User: The target is bacterial large ribosomal subunit protein uL24: MRIRSGDKVLVIAGKEKGKEGTVDRQLTKENRIVVEGVNFITRHVKPRPGVRQSGRIQQEAPIHISNVVLICNKCSKPMKPKIVFLETGARVRSCPKCQEVIDDAR
The starting binder is a nanobody: QVQLQESGGGLVQAGGSLRLSCTTSGFTGSIESLSWFRQAPGEEREFVGRIDVRSGSARYADSVKGRFTISRDNAKNTFYLQMNSLKTEDTAVYYCAARLYDDDGKYWGQGTQVTVSS

The two are predicted to dock like this:
């Protein structure tokens, strides 16, 4: 819930520390995310009948959400969002550094 | 067999425009999204943008936002990357990559060179 598809994140730990990227999707069962352009791995797939694509296939491997922080879409600073409830009762994320709501949802 | 082929690369002066194409084949209506990446010599591949096939929504890296646009033709087998206001730092090999609904992997094209001269 804290990190959503489309969020910009900064990697704060591990081999990819210091890289930024946009979240492609969550693997919620594993508490992992796939970040566009971050944590590339190479798979070697031999040609054979039924294989969709062979050779060296690269893709972003998932990273654990504990290894990233959000980058605010309003002030562009790394931050941990706060949960704020709107007058409607809707639960939204807010940046503690610029005090702006970072969700576009109603 | 799934295939992606980029085309339309070349040499262009800074401030100019170029449109890349990504032709897809072997996909049986299963493409979830198509992404563009680029790679300069000695660097890792950099995300450029992605279009969600079902919704038509696109997202872009900050470095290209407002200058690049991803679109798809009516035949649904070709995707485009329109690159405007090109800068020398846009020089790279550009790749398209597809993600399928039923597969966690990305399927890559061979790449097309874009060179932006000052």
């Amino acid at each position: 819930m804290r990190i959503r598809s489309g969020d910009k994140v900064l990697v704060i730990a591990g081999k990819e520390k210091g890289k930024e990227g946009t979240v492609d999707r969550q693997l919620t069962k594993e508490n992992r995310i796939v970040v566009e352009g971050v944590n590339f791995i190479t798979r070697h797939v031999k040609p054979r009948p039924g294989v969709r694509q062979s050779g060296r296939i690269q893709q972003e491997a998932p990273i654990h959400i504990s290894n990233v922080v959000l980058i605010c879409n309003k002030c562009s600073k790394p931050m941990k969002p706060k949960i704020v409830f709107l007058e409607t009762g809707a639960r939204v994320r807010s940046c503690p550094k610029c005090q702006e709501v970072i969700d576009d949802a109603r | 067999q799934v295939q992606l082929q980029e085309s339309g690369g070349g040499l262009v002066q800074a401030g100019g425009s170029l449109r890349l194409s990504c032709t897809t084949s072997g996909f049986t209506g299963s493409i979830e999204s198509l992404s563009w990446f680029r790679q300069a010599p000695g660097e890792e591949r950099e995300f450029v943008g992605r279009i969600d096939v079902r919704s038509g929504s696109a997202r872009y890296a900050d470095s290209v936002k407002g200058r690049f646009t991803i679109s798809r033709d009516n035949a649904k087998n070709t995707f485009y990357l329109q690159m405007n206001s090109l800068k020398t730092e846009d020089t790279a090999v550009y790749y398209c990559a597809a993600r399928l609904y039923d597969d966690d992997g990305k399927y890559w094209g061979q790449g097309t060179q874009v060179t932006v001269s000052s």
Where does it sit?

Reply: It covers several target strands and a loop. With each chain numbered sequentially, binder Arg50, Arg99 and Lys106 face an acidic patch of target Asp24, Glu36 and Glu60. Aspartates in the binder's CDR3 loop pair with target arginines, and framework aromatics cover target Phe40. Every structure and outcome here is a model's prediction rather than a laboratory measurement.

User: What does D103N do?

Reply: Predicted affinity is lower. Asp103 in CDR3 forms a salt bridge with target Arg52, and with neutral asparagine the binder cannot be placed reliably. The two side chains are similar in shape, so charge probably matters.

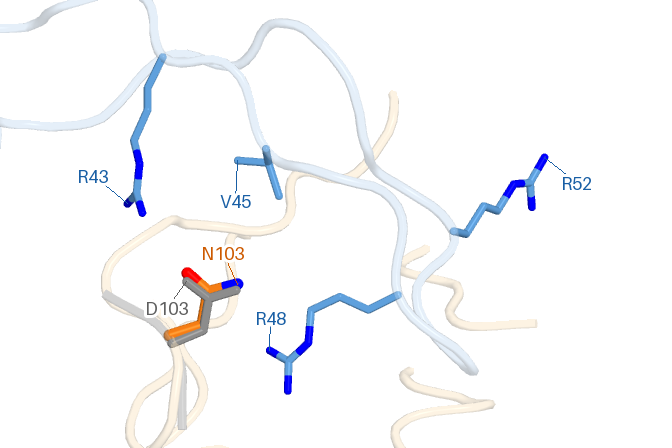
D103N, with the old side chain in gray, the new in orange, and target residues including Arg48 and Arg52 in blue. Here and below, any dashes link polar atoms that lie close in one sampled model; some don't hold up in repeat predictions, and the text doesn't count them.

User: And D102W, next door?

Reply: This mutant also has lower predicted affinity than the start. Binder Asp102 pairs with the same target arginine, and tryptophan leaves the pose uncertain. Either lost charge or added bulk could be responsible.

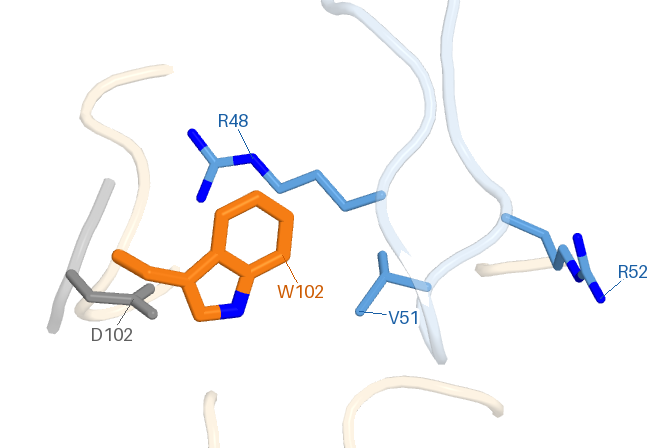
D102W beside target Arg48, Val51 and Arg52.

User: What about G105L?

Reply: Predicted affinity is higher, making this the best design so far. Gly105 in CDR3 only grazes target Gln59, whereas leucine rests against target Val45. That hydrophobic contact may outweigh the salt bridges that binder Asp102 and Asp103 lose with target Arg52.

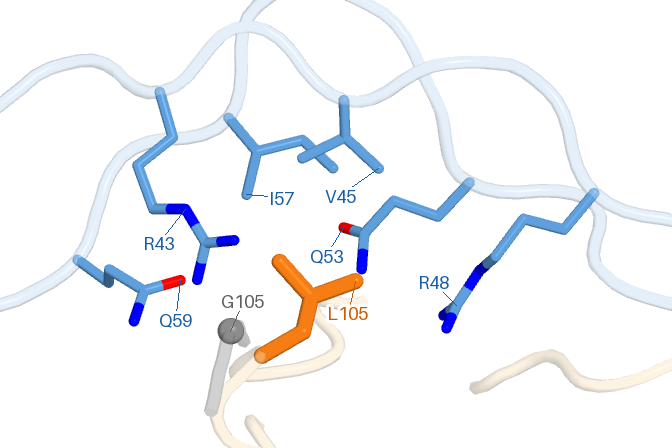
G105L among target Arg43, Val45 and Gln59.

User: Keeping Leu105, what happens with K106W?

Reply: Modelled affinity is lower. Lys106 in CDR3 bridges to target Glu36 and Glu60. Tryptophan makes a hydrogen bond to the latter but gives up both salt bridges, and the binder shifts position.

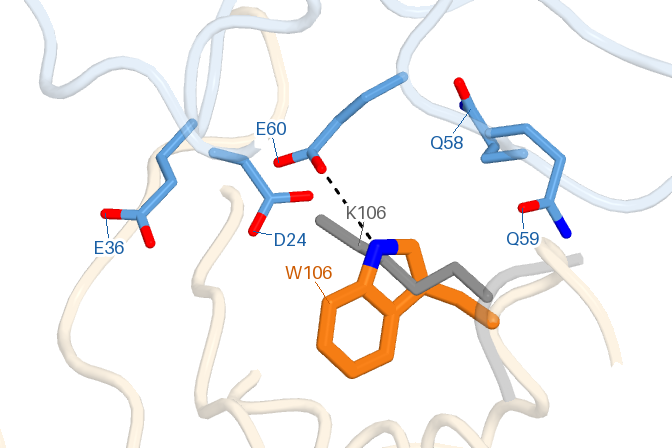
K106W near target Glu36, Gln59 and Glu60.

User: How does R99G fare?

Reply: Its predicted affinity is much lower than that of the best design so far. Arg99 in CDR3 pairs with target Asp24 and lies against target Arg25, despite their shared charge. Glycine yields no dependable pose, perhaps because it both removes these contacts and loosens the loop.

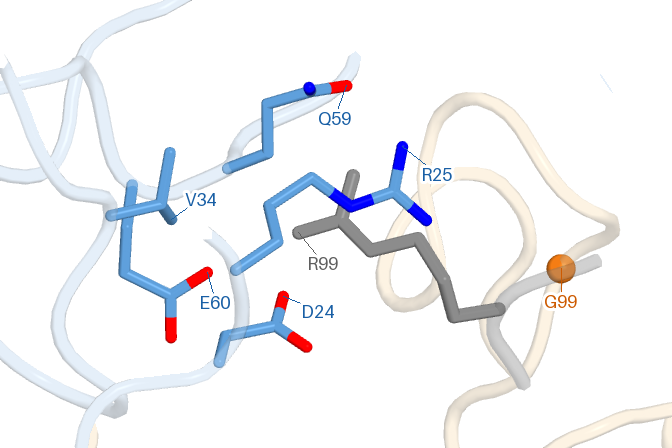
R99G laid onto the earlier design's pose, with target Asp24, Arg25 and Glu60.

User: And K106S?

Reply: The swap lowers predicted affinity. Serine only brushes target Gln59, and the salt bridges to target Glu36 and Glu60 disappear. Since both a large and a small neutral residue fall short, lysine's charge is the likely asset.

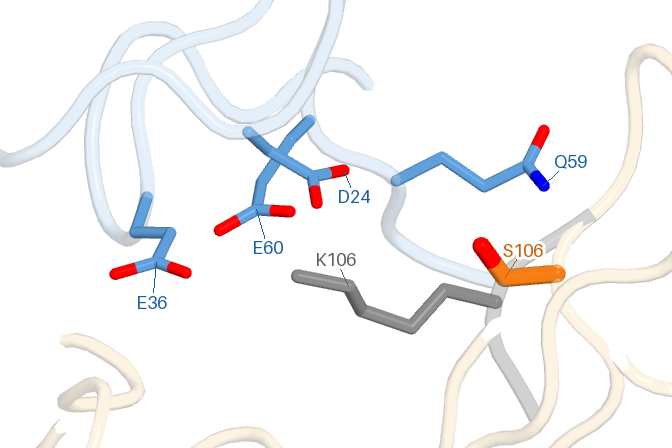
K106S with target Glu36, Gln59 and Glu60.

User: What does S35F give?

Reply: Much lower predicted affinity. Ser35 in CDR1 hydrogen-bonds to target Glu36. Phenylalanine cannot make that bond and may crowd the interface, and no reliable placement emerges.

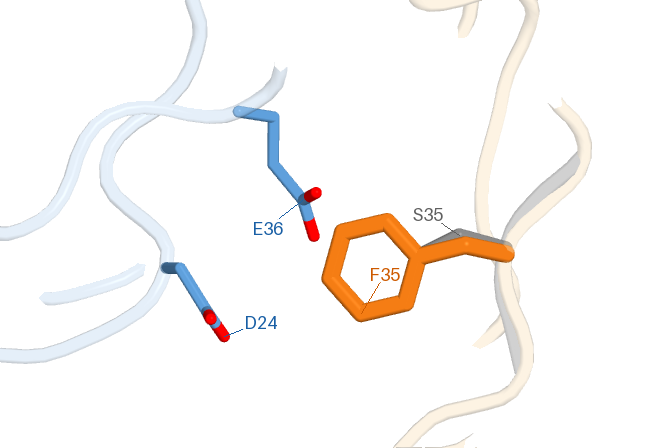
S35F laid onto the earlier design's pose, near target Asp24 and Glu36.

User: What about D103E?

Reply: Computed affinity is higher, so this swap joins G105L. In the Leu105 design, binder Asp103 pairs with target Arg48, and glutamate keeps that bridge with a longer reach. Binder Gln1 also gains contact with target Val51, though these small differences do not clearly explain the gain.

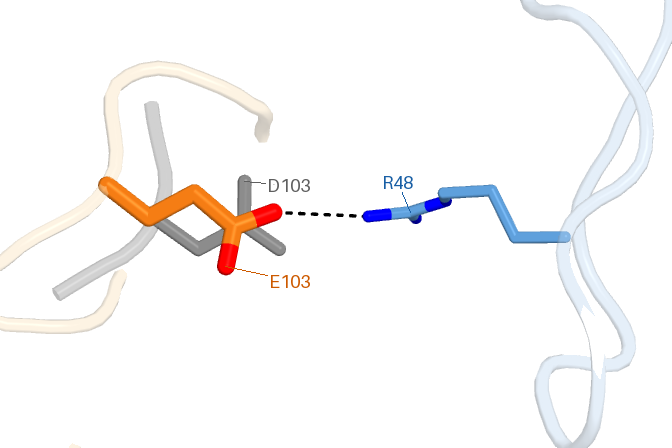
D103E beside target Arg48.

User: And R59Q on top of those two?

Reply: Predicted affinity is higher, and the swap is kept. Arg59 in CDR2 hydrogen-bonds to the backbone of target Gly6, while glutamine nestles against target Gly6 and Thr22. Elsewhere, binder Glu32 and Leu100 gain bonds to target Arg25, and binder Ser33 to target Asp24, so the benefit may come from a broader adjustment.

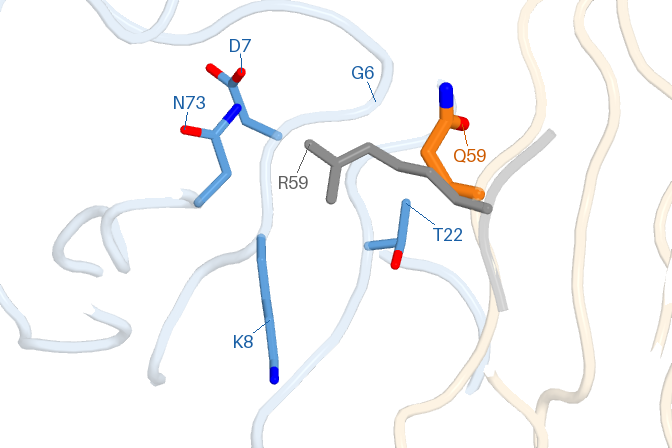
R59Q near target Gly6, Lys8 and Thr22.

User: How does D104K compare with that triple mutant?

Reply: Its predicted affinity is far lower. Asp104 in CDR3 has a salt bridge to target Arg43 and a backbone hydrogen bond to target Gln59. Lysine loses both and hardly meets the target, plausibly repelled by the arginines there.

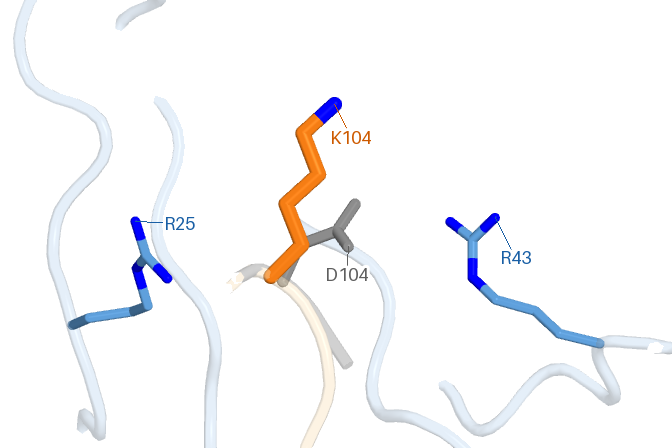
D104K with target Arg25 and Arg43.

User: What happens with S35Y?

Reply: Modelled affinity ends up much lower. Binder Ser35 bonds to target Glu36, and although tyrosine also carries a hydroxyl, the pose becomes uncertain. As with phenylalanine, the ring may be too large.

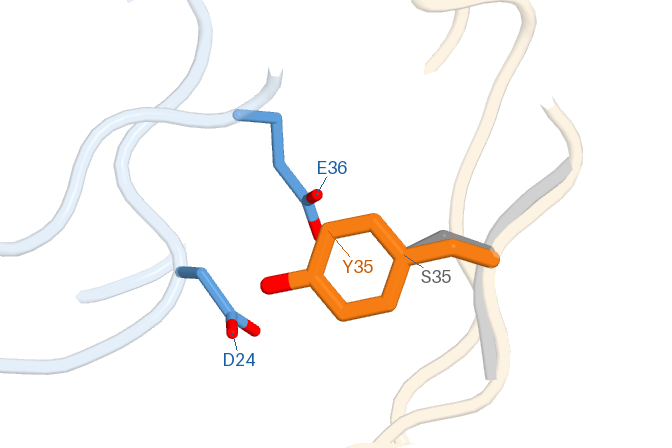
S35Y laid onto the earlier design's pose, beside target Asp24 and Glu36.

User: And D104L?

Reply: Affinity is predicted to be far lower. Leucine loses the bridge to target Arg43 and only skims target Arg25, while binder Leu105 leaves target Val45. Repulsion alone therefore seems insufficient to explain this position's sensitivity.

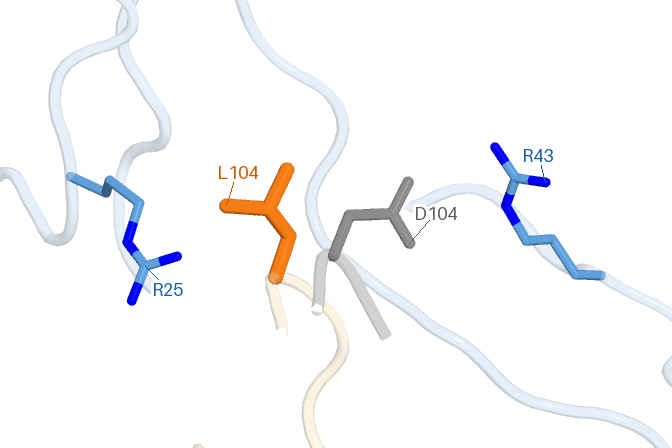
D104L near target Arg25 and Arg43.

User: What does S35E do?

Reply: It sharply lowers predicted affinity. Serine's hydrogen bond to target Glu36 gives way to a negative charge near target Asp24 and Glu36. Together with the aromatic swaps, this suggests a need for something small, polar and uncharged.

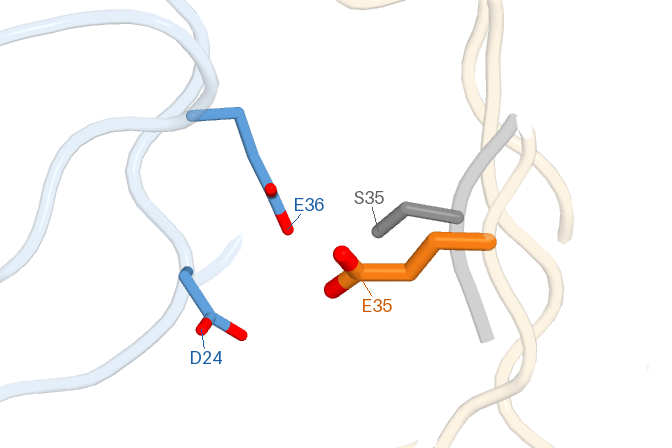
S35E beside target Asp24 and Glu36.

User: How about D104Y?

Reply: Computed affinity is much lower. Tyrosine finds new contacts with target Leu27, Val34 and Pro62, but forfeits the bonds to target Arg43 and Gln59. Lysine and leucine lose those too, which points to a shared cause.

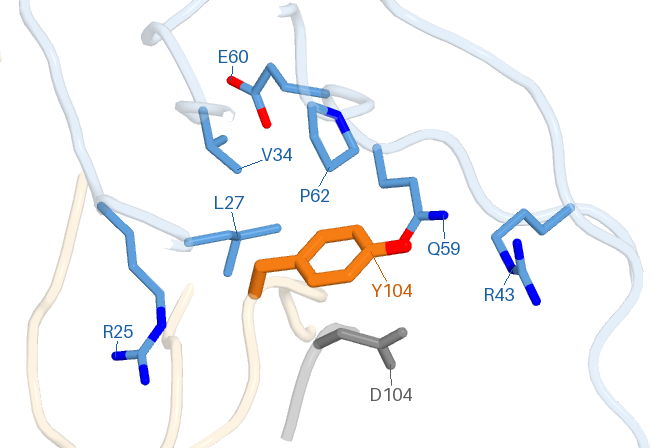
D104Y among target Leu27, Val34, Arg43 and Pro62.

User: And R50H?

Reply: This mutant has far lower predicted affinity. Arg50 in CDR2 forms salt bridges with target Asp24 and Glu36. Histidine still touches the first and hydrogen-bonds to the second, but being shorter and mostly neutral, it probably cannot supply the same attraction.

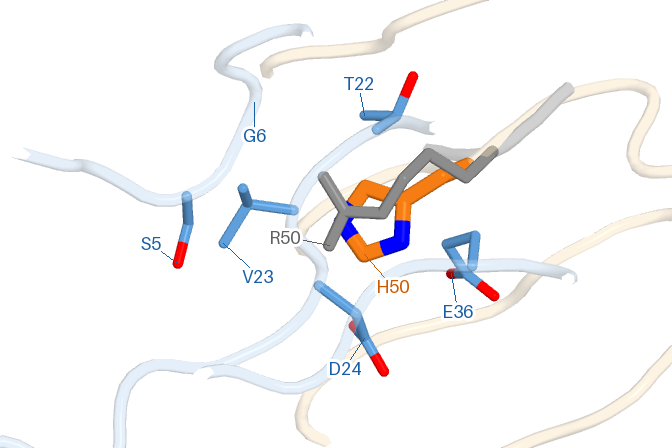
R50H with target Thr22, Asp24 and Glu36.

User: What comes of Y101P?

Reply: Predicted affinity is much lower. Both tyrosine and proline at this CDR3 position scarcely reach target Arg25, and binder Lys106 merely loses its packing against target Gln59, so contacts explain little. Proline may constrain the loop unfavorably.

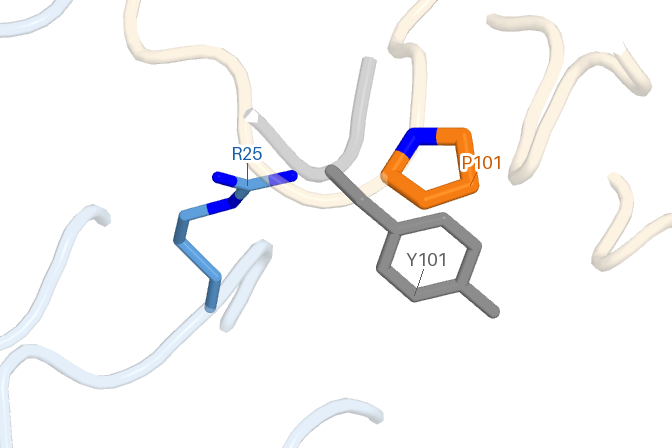
Y101P beside target Arg25.

User: And L105Y?

Reply: Expected affinity is far lower. Tyrosine lies against target Arg43 and Gln59 instead of Val45, and binder Asp104 loses its bonds to those two residues, pairing instead with target Arg25. The larger ring seems to displace its neighbor.

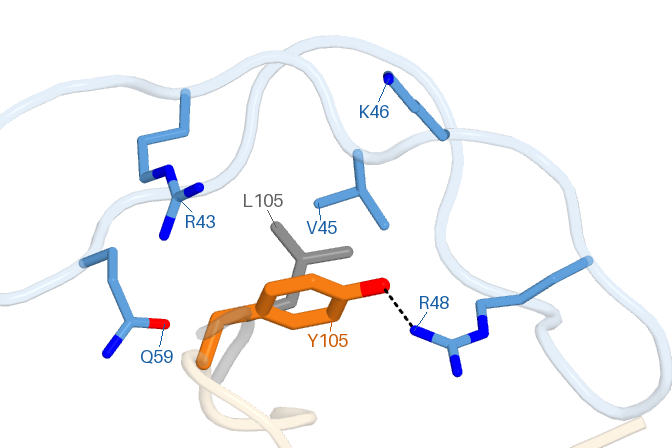
L105Y among target Arg43, Val45 and Gln59.

User: Which design is best overall?

Reply: G105L+D103E+R59Q, whose predicted affinity is much higher than the starting nanobody's.
Its sequence is: QVQLQESGGGLVQAGGSLRLSCTTSGFTGSIESLSWFRQAPGEEREFVGRIDVRSGSAQYADSVKGRFTISRDNAKNTFYLQMNSLKTEDTAVYYCAARLYDEDLKYWGQGTQVTVSS

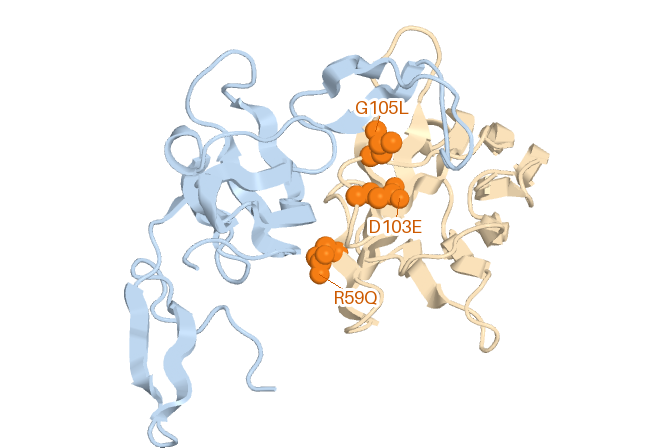
The final complex, with the target pale blue, the binder pale orange and the side chains changed by G105L+D103E+R59Q as orange spheres.

User: What does this target want from a binder?

Reply: The predictions favor charges matched to each patch. Binder Arg50, Arg99 and Lys106 supply long, positive side chains for target Asp24, Glu36 and Glu60. Beside them, binder position 35 suits a small hydrogen-bond donor such as serine, and binder Asp104 supplies the negative partner for target Arg43. Glutamate is favored at binder position 103, although its contact in the final model is a backbone hydrogen bond to target Arg25.

For packing, they favor leucine at binder position 105 against target Val45, and glutamine at binder position 59 against target Gly6 and Thr22. Binder Phe37 and Trp108 cover target Phe40, though no swap tests them.

The predictions argue against removing the paired charges, putting a ring or an acid at binder position 35, or introducing tryptophan at 102, tyrosine at 105 or proline at 101.